Scientist: The target is a phosphopantetheine-binding protein: MNSPWDPRFEALMRAALRLLEPDEPLLPDLPTTDYGLDSLAMVELLLGIEETYGIWIPDDVVEPGLFATPEMLWNTVAELCGSDSSSMT

The starting antibody Fv, numbered sequentially along each chain, is: VH: EVQLVQSGAEVKKPGASVKVSCKASGYTFTKYYHHWVRQAPGQGLEWIGGIYPGSGETKYRQKFQGRVTMTADTSTSTVYMELSSLRSEDTAVYYCARLSSFGNGGYFSQVLDVWGQGTLVTVSS VL: DVQVTQSPSSLSASVGDRVTITCRSSQSSPFVDSDYLLSWYLHKPGKAPQLLIYEASTRASGVPDRFSGSGSGTDFTLTISSLQPEDFATYYCMQDLSGLPTFGQGTKVEIK

In silico complex, binder last:
């Protein structure tokens, strides 16, 4: 199954999900806490997102449910990046 | 048509404040970060700060912290930059710009793709 | 502090010349390849800056083939293969790290 996100987001998620095996697929609905996403990993994941995408994530966006699955987090990142111009090419 | 249109030139005295406006059109204003960049005579481009109009949250370059305020009015799709305690070295052309995603094959790269025409601010005694 | 240094600061060239401008960043990210963070802009007096290159090497839409970007890590290059009259301008590289864009000091390309 092709991921709904770019490879850089895939790499960030895999680094944060310490219990996800390298050959295991990163599923969009994967329950992240079952795969080792703790509060420290969430902070490091946010920092990595900000560096990777050249943005800061507004405080009112950062809520515990944001991290529940990879696709919930990705959808928020894509929205913050203003993806209505060139994301399909 | 996607564009940013800025307010006109300003002449100020040292110690005053200036507020420059930047009106967006042709896109969903609240979904994009907007940044301010200036160029003083004989100098390069210098980032000042940015705002996300969807939340109103700002981030400023440290050297401007305490002197700059950026705001957004979502009802008019306009961002503002106010710079206080002006000095002669604040004489510059001030640009607003939109941060946009560019990419191939699902990659995102953040660039300043849409720029305002610039606003000359002159600070002279 | 993040520093982005361009070389040379200025150059004089003739139409048809090959021009090379370099950009070096003092900082990289442990999370992302620096290529994704680096873009190039053209700026003429009285005009707004214009995006040329993003992701270090990808031309923006409408940018002529004579412009190319290369490099990785901390060292990047913009090349104009055959300089045209409209290319006399100042060129900037920019690195955006965590919502903190940093421009190089610029390279002014002047007519000889």
């Amino acid at each position: 199954m092709n991921s709904p996100w770019d490879p850089r987001f895939e790499a960030l998620m895999r680094a944060a999900l310490r219990l996800l095996e390298p050959d295991e697929p990163l599923l969009p609905d994967l329950p992240t806490t079952d795969y080792g996403l703790d509060s420290l990993a969430m902070v490091e994941l946010l920092l990595g997102i900000e560096e990777t995408y050249g943005i800061w994530i507004p405080d009112d966006v950062v809520e515990p449910g944001l991290f529940a699955t990879p696709e919930m987090l990705w959808n928020t990142v894509a929205e913050l990046c203003g993806s209505d111009s060139s994301s399909m090419t | 048509e996607v564009q940013l249109v800025q307010s006109g030139a300003e002449v100020k005295k040292p110690g005053a404040s200036v507020k420059v406006s930047c009106k967006a059109s042709g896109y969903t204003f609240t979904k994009y970060y907007h940044h301010w960049v200036r160029q003083a005579p004989g100098q390069g481009l210098e980032w000042i700060g940015g705002i996300y109009p969807g939340s109103g949250e700002t981030k400023y370059r440290q050297k401007f912290q305490g002197r700059v305020t950026m705001t957004a009015d979502t009802s008019t799709s306009t961002v503002y930059m106010e710079l206080s305690s002006l000095r002669s070295e604040d004489t510059a052309v001030y640009y607003c710009a939109r941060l946009s995603s560019f990419g191939n094959g699902g990659y995102f790269s953040q660039v300043l793709d849409v720029w305002g025409q610039g606003t000359l601010v002159t600070v002279s005694s | 502090d993040v520093q982005v240094t361009q070389s040379p600061s200025s150059l004089s060239a003739s139409v048809g010349d090959r021009v090379t401008i370099t950009c070096r960043s003092s900082q990289s990210s442990p999370f992302v390849d620096s290529d994704y963070l680096l873009s190039w802009y053209l700026h003429k007096p009285g005009k707004a800056p214009q995006l040329l290159i993003y992701e270090a090497s990808t031309r923006a839409s409408g940018v002529p083939d004579r412009f190319s970007g290369s490099g990785s890590g901390t060292d990047f290059t913009l090349t104009i293969s055959s300089l045209q009259p409209e290319d006399f301008a100042t060129y900037y590289c920019m690195q955006d790290l965590s919502g903190l864009p940093t421009f190089g000091q610029g390279t002014k390309v002047e007519i000889k």

Colleague: All structures and binding effects here are computed, and none has been checked by experiment.

Scientist: What does heavy-chain E57G/F102L do?

Colleague: Glu57 rests on the target's Pro58 and hydrogen-bonds to its Asp59 backbone, close to that residue's negative charge. Phe102 has no steady contact. Predicted affinity increases, and this becomes the template. Gly57 only grazes the target, Leu102 stays free, and heavy-chain Ser55 trades target Pro58 for a hydrogen bond to Asp60. Relief of charge repulsion is a likely reason, though neither change is isolated.

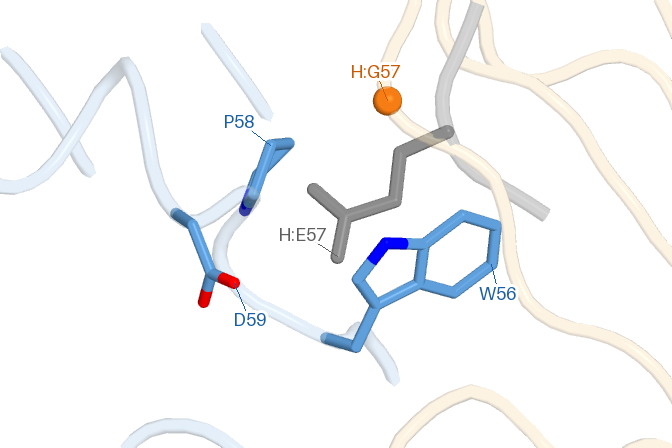
Heavy-chain E57G beside target Trp56, Pro58 and Asp59, with the old residue gray, the new orange and the target blue. In every panel, a dashed line is a polar contact in that particular model; the text follows the consensus of the predictions, so the two can differ.

Scientist: How about heavy-chain K31N with light-chain L37N/G99H?

Colleague: Lys31 and Leu37 only brush the target, while Gly99 shares a backbone hydrogen bond with target Gly54. Predicted binding is greatly reduced. No reliable pose emerges, so the cause is uncertain, but such closely paired backbones may leave no room for histidine.

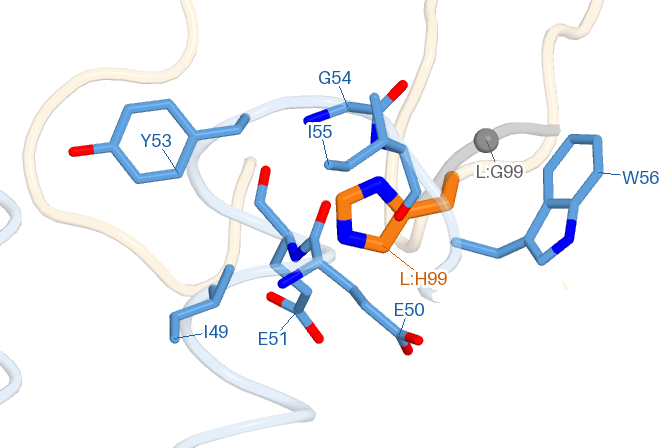
Light-chain G99H overlaid on the template's pose, with target Ile49 to Glu51 and Tyr53 to Trp56.

Scientist: And heavy-chain Y52R/Q110F?

Colleague: Tyr52 lies against target Pro58 and Leu80, and Gln110 against target Gly54 and Ile55. The pair is computed to be strongly unfavorable, with no dependable placement. Arginine may suit the hydrophobic patch poorly, or phenylalanine may crowd the target's backbone.

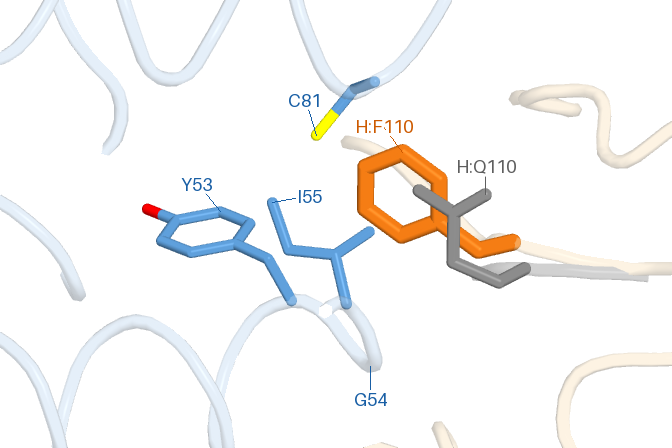
Heavy-chain Q110F overlaid on the template's pose, with target Tyr53, Gly54, Ile55 and Cys81.

Scientist: What happens with heavy-chain Y32H/Q110T and light-chain D96L?

Colleague: Tyr32 touches target Gly82 and hydrogen-bonds to Asp84, while Gln110 and Asp96 both meet target Gly54. Predicted binding is improved, and all three changes carry forward. His32 keeps Gly82 and bonds to target Ser85. Thr110 bonds to the target's Tyr53 backbone and touches Cys81, and Leu96 stays on Gly54. A short polar side chain may fit position 110 better, but any of the three could contribute.

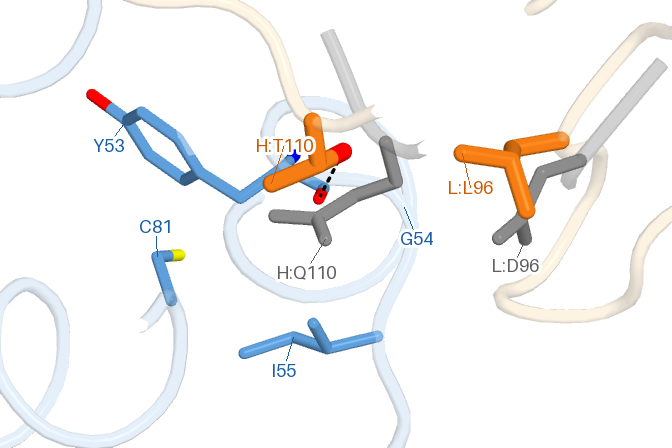
Heavy-chain Q110T and light-chain D96L with target Tyr53, Gly54, Ile55 and Cys81.

Scientist: Next is heavy-chain H32Y/Y33T/T110Y. How does it compare?

Colleague: His32 and Thr110 make the contacts just described. Tyr33 nestles against target Ile55, Trp56 and Leu80 and hydrogen-bonds to the Trp56 backbone. Predicted affinity decreases sharply, and the pose is uncertain. Threonine probably cannot reach as far as Tyr33, and a ring at 110 may again be too large.

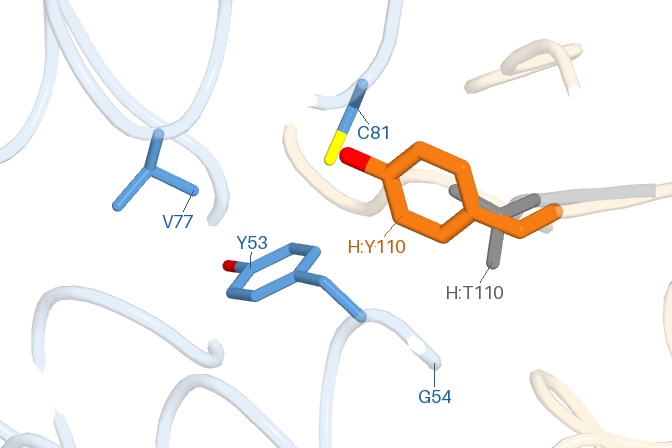
Heavy-chain T110Y overlaid on the template's pose, with target Tyr53, Gly54, Val77 and Cys81.

Scientist: What about heavy-chain G57L/Y107H?

Colleague: Gly57 skims target Trp56 and Pro58, and Tyr107 leans on target Pro7. The variant is computed to be unfavorable. Leu57 now presses on both its neighbors and His107 keeps Pro7, while light-chain Leu37 loses target Tyr53. These contacts give no clear explanation.

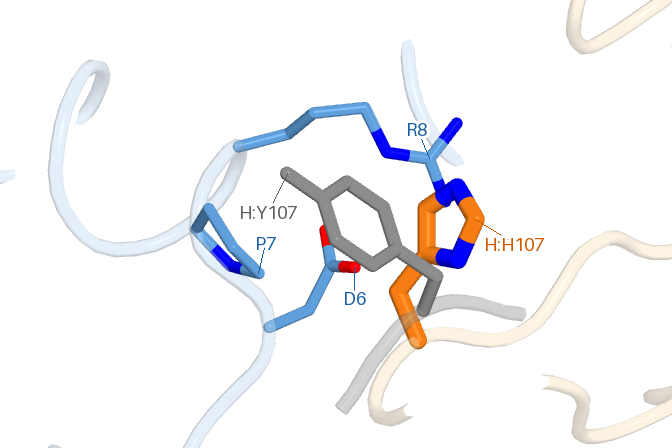
Heavy-chain Y107H near target Asp6, Pro7 and Arg8.

Scientist: And heavy-chain T58V with light-chain F31R?

Colleague: Thr58 hardly reaches target Trp56, while Phe31 covers Leu47, Gly48 and Glu51 on a target helix. Predicted binding is essentially unchanged, so the template stays. Val58 remains peripheral. Arg31 keeps Leu47 and forms salt bridges with target Glu44 and Glu51, which may merely compensate for the lost ring.

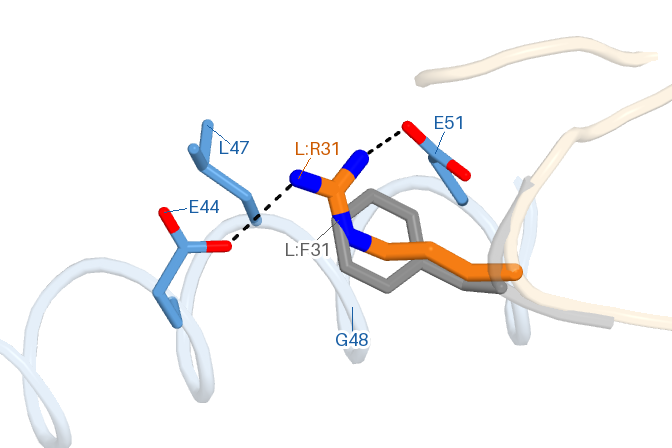
Light-chain F31R with target Glu44, Leu47, Gly48 and Glu51.

Scientist: How does heavy-chain Y33I/T110F fare?

Colleague: Tyr33 and Thr110 hydrogen-bond to the target's backbone at Trp56 and Tyr53, respectively. There is a large decrease in predicted affinity, and no trustworthy pose. Neither new side chain can form those bonds, which plausibly matters, although their effects cannot be separated.

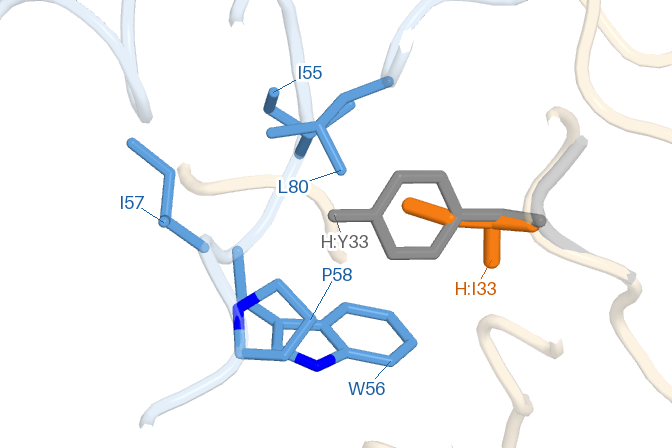
Heavy-chain Y33I overlaid on the template's pose, with target Ile55 to Pro58 and Leu80.

Scientist: What of heavy-chain K31M/Y33R/S109Y?

Colleague: Lys31 touches target Glu79 and pairs backbones with Gly82, Tyr33 occupies its hydrophobic patch, and Ser109 grazes target Arg8. Predicted binding is much reduced, and the complex cannot be placed with confidence. Burying a charge at 33 is one possible cause, and every variant so far lacking that tyrosine fares badly.

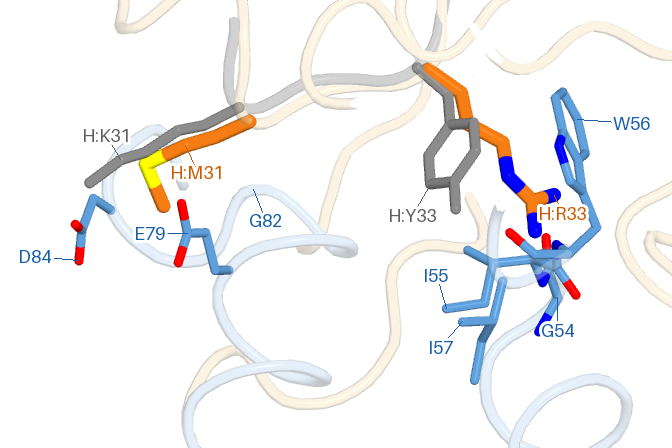
Heavy-chain K31M/Y33R overlaid on the template's pose, with target Gly54 to Ile57, Glu79, Gly82 and Asp84.

Scientist: Then heavy-chain F108I with light-chain Y36S?

Colleague: Phe108 sits against target Tyr53, Trp74, Ala78 and Cys81, its backbone bonded to Arg8. Tyr36 has no stable contact. This is computed to be favorable and becomes the template. Ile108 keeps all but Ala78, and its backbone also bonds to target Asp6. Ser36 hydrogen-bonds to Arg8. The smaller side chains may together let this stretch of target settle closer.

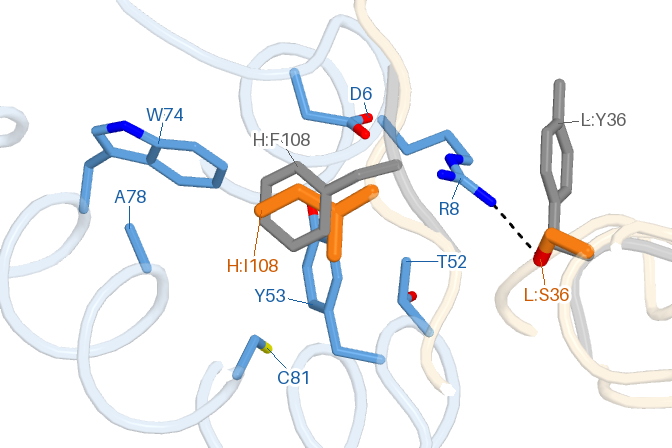
Heavy-chain F108I and light-chain Y36S with target Asp6, Arg8, Tyr53, Trp74 and Cys81.

Scientist: What does light-chain S36G/S98R give?

Colleague: Ser36 holds target Arg8, while Ser98 pairs backbones with target Glu50 and hydrogen-bonds to Glu51. Predicted affinity stays about level, and the variant is not kept. Gly36 loses its bond, while Arg98 forms a salt bridge with Glu50. Gains and losses may cancel, or each may matter little.

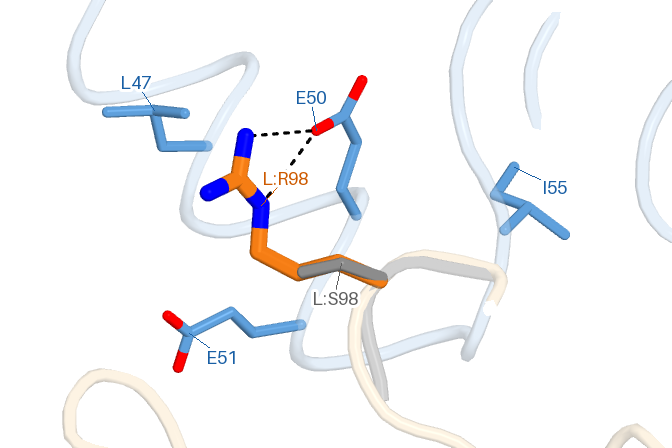
Light-chain S98R with target Leu47, Glu50, Glu51 and Ile55.

Scientist: And heavy-chain S101F/Y107N?

Colleague: Ser101 shares a backbone hydrogen bond with target Cys81 and touches Ser83. Tyr107 covers target Pro7 and Arg8. Predicted affinity decreases steeply. Phe101 reaches target Tyr53 but loses the backbone bond, and Asn107 scarcely meets the target. Heavy-chain Ile108 also loses Tyr53 and Thr110 loses Cys81, suggesting that the new ring displaces its neighbors.

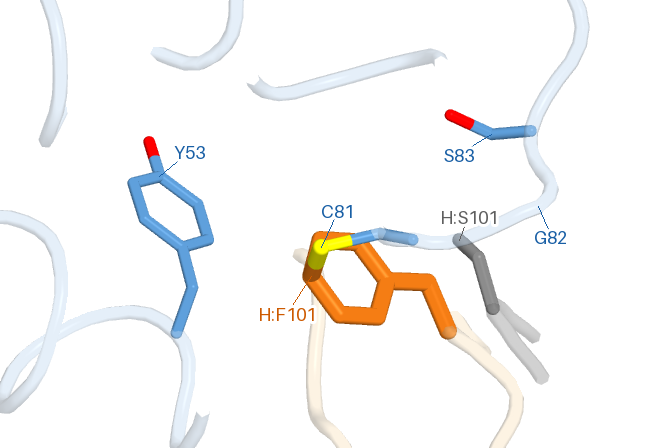
Heavy-chain S101F with target Tyr53, Cys81, Gly82 and Ser83.

Scientist: How about heavy-chain G57V/N104L with light-chain F31S?

Colleague: Gly57 skims target Trp56 and Pro58, Asn104 has no steady partner, and Phe31 lies on target Gly48 and Glu51. The combination is computed to be very unfavorable. Val57 touches Pro58, Leu104 stays free, and Ser31 lets go of the helix. Serine may be too short where phenylalanine and arginine both reach, though valine could share the blame.

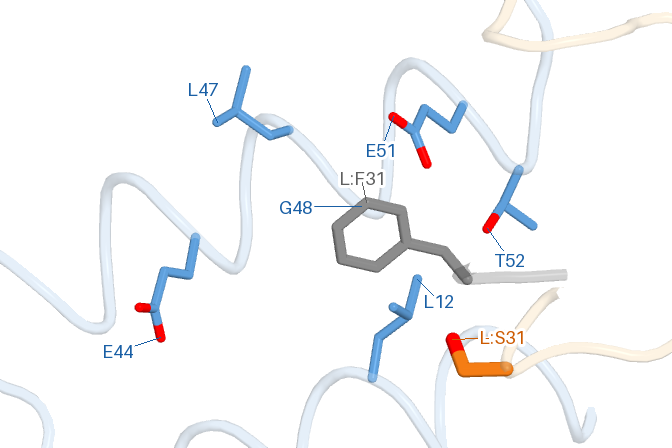
Light-chain F31S with target Leu12, Leu47, Gly48, Glu51 and Thr52.

Scientist: What follows from heavy-chain S55D/G57V with light-chain L96M?

Colleague: Ser55 touches target Pro58 and hydrogen-bonds to Asp60, Gly57 sits nearby, and Leu96 meets target Gly54. Predicted binding is severely reduced. Asp55 puts a negative charge beside Asp60, Val57 makes little contact, and Met96 keeps Gly54. Repulsion is a likely factor, although every variant that replaces Gly57 also does worse.

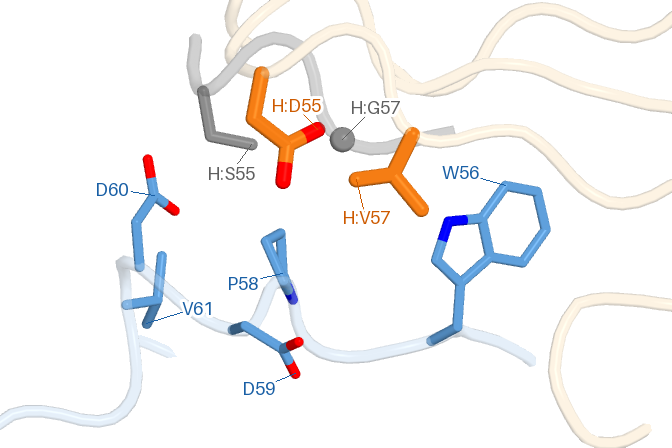
Heavy-chain S55D/G57V with target Trp56 and Pro58 to Val61.

Scientist: And light-chain D35P/L100I?

Colleague: Neither original residue has a steady target contact. Predicted affinity increases, making this the template. Pro35 rests on target Arg8 and Thr52, while Ile100 stays out of contact. Arg8 exchanges its hydrogen bond with light-chain Ser36 for a salt bridge with light-chain Glu55. Proline may set the loop in a helpful shape, but it is not tried alone.

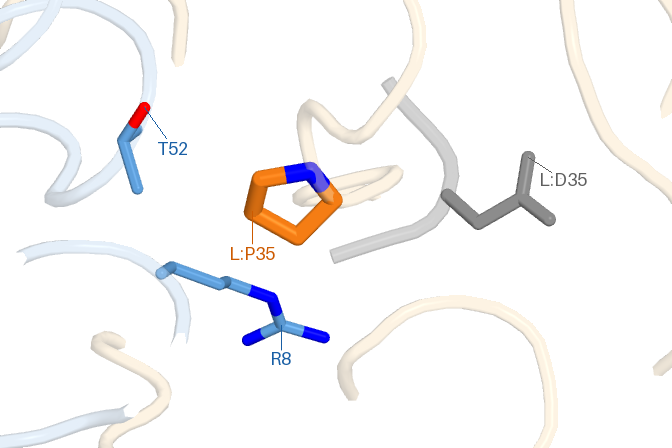
Light-chain D35P with target Arg8 and Thr52, the earlier binder overlaid on the new pose.

Scientist: What about heavy-chain Y107F with light-chain S98A?

Colleague: Tyr107 lies along target Asp6, Pro7 and Arg8, and Ser98 touches target Glu50. Predicted binding is about the same, so the template stands. Phe107 keeps Pro7 and Arg8, and Ala98 keeps Glu50, suggesting that neither hydroxyl contributes much.

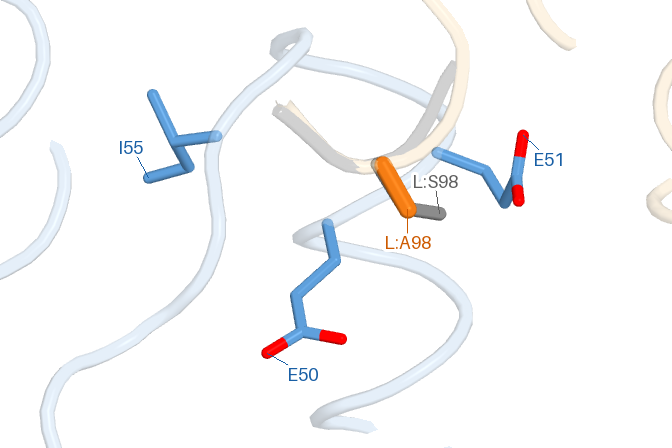
Light-chain S98A with target Glu50, Glu51 and Ile55.

Scientist: How does heavy-chain L102Y/Y107R compare?

Colleague: Leu102 has no regular partner, and Tyr107 covers that same stretch. Predicted affinity hardly moves, and neither change is kept. Tyr102 reaches target Ser86, while Arg107 touches target Asp6 but nears the like charge of Arg8. Contacts elsewhere come and go, perhaps balancing out.

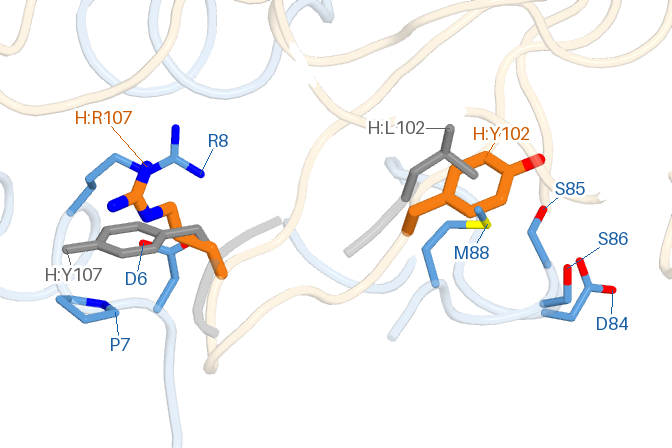
Heavy-chain L102Y/Y107R with target Asp6 to Arg8, Asp84 to Ser86 and Met88.

Scientist: And heavy-chain G103Y with light-chain L96S?

Colleague: Gly103 makes no lasting contact, and Leu96 rests on target Gly54. The pair is computed to be roughly neutral, leaving the template in place. Tyr103 just brushes target Ser83, and Ser96 hydrogen-bonds to the Gly54 backbone. Other hydrogen bonds form and break, apparently an even exchange.

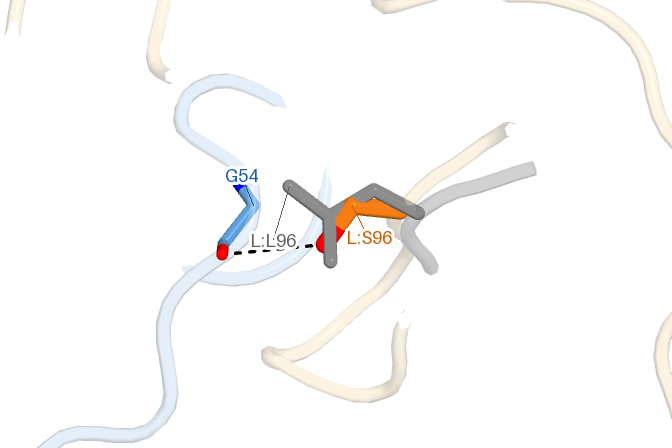
Light-chain L96S beside target Gly54.

Scientist: Which design is best overall?

Colleague: The one with heavy-chain Y32H/E57G/F102L/F108I/Q110T and light-chain D35P/Y36S/D96L/L100I. Its modeled interface is confident, and predicted binding is greatly improved over the start: VH: EVQLVQSGAEVKKPGASVKVSCKASGYTFTKHYHHWVRQAPGQGLEWIGGIYPGSGGTKYRQKFQGRVTMTADTSTSTVYMELSSLRSEDTAVYYCARLSSLGNGGYISTVLDVWGQGTLVTVSS VL: DVQVTQSPSSLSASVGDRVTITCRSSQSSPFVDSPSLLSWYLHKPGKAPQLLIYEASTRASGVPDRFSGSGSGTDFTLTISSLQPEDFATYYCMQLLSGIPTFGQGTKVEIK

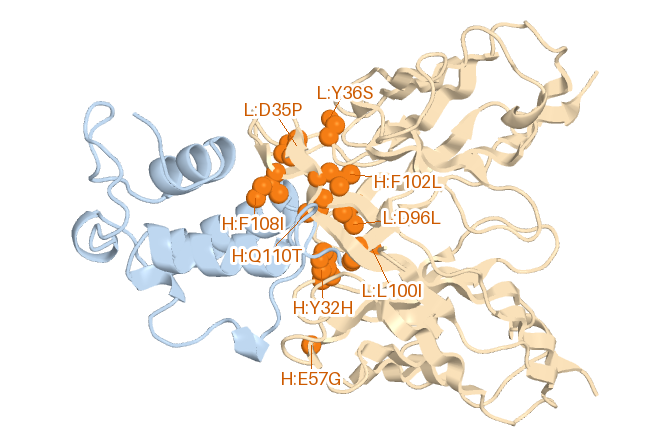
The final complex, with the target pale blue, the binder pale orange and side chains that differ from the start as orange spheres.

Scientist: So what does this target want from a binder?

Colleague: Since the changes come in groups, single-position preferences are inferences. The predictions favor hydrophobic packing combined with hydrogen bonds to the target's exposed backbone. In the heavy chain, that means Tyr33 and Tyr52 over target Ile55, Trp56, Pro58 and Leu80, a compact hydrophobic Ile108 against target Tyr53 and Trp74, and small polar Ser101 and Thr110 around target Cys81.

In the light chain, they favor Gly99 against target Gly54, a large side chain at 31 on the helix bearing target Glu51, and Pro35 with Glu55 around target Arg8. Light-chain 96 and 98 tolerate some variation, and arginines added for salt bridges bring no net predicted gain.

The predictions argue against replacing heavy-chain Tyr33, putting rings at heavy-chain 101 or 110, enlarging heavy-chain Gly57 or light-chain Gly99, and placing acidic side chains near the target's Asp59 and Asp60.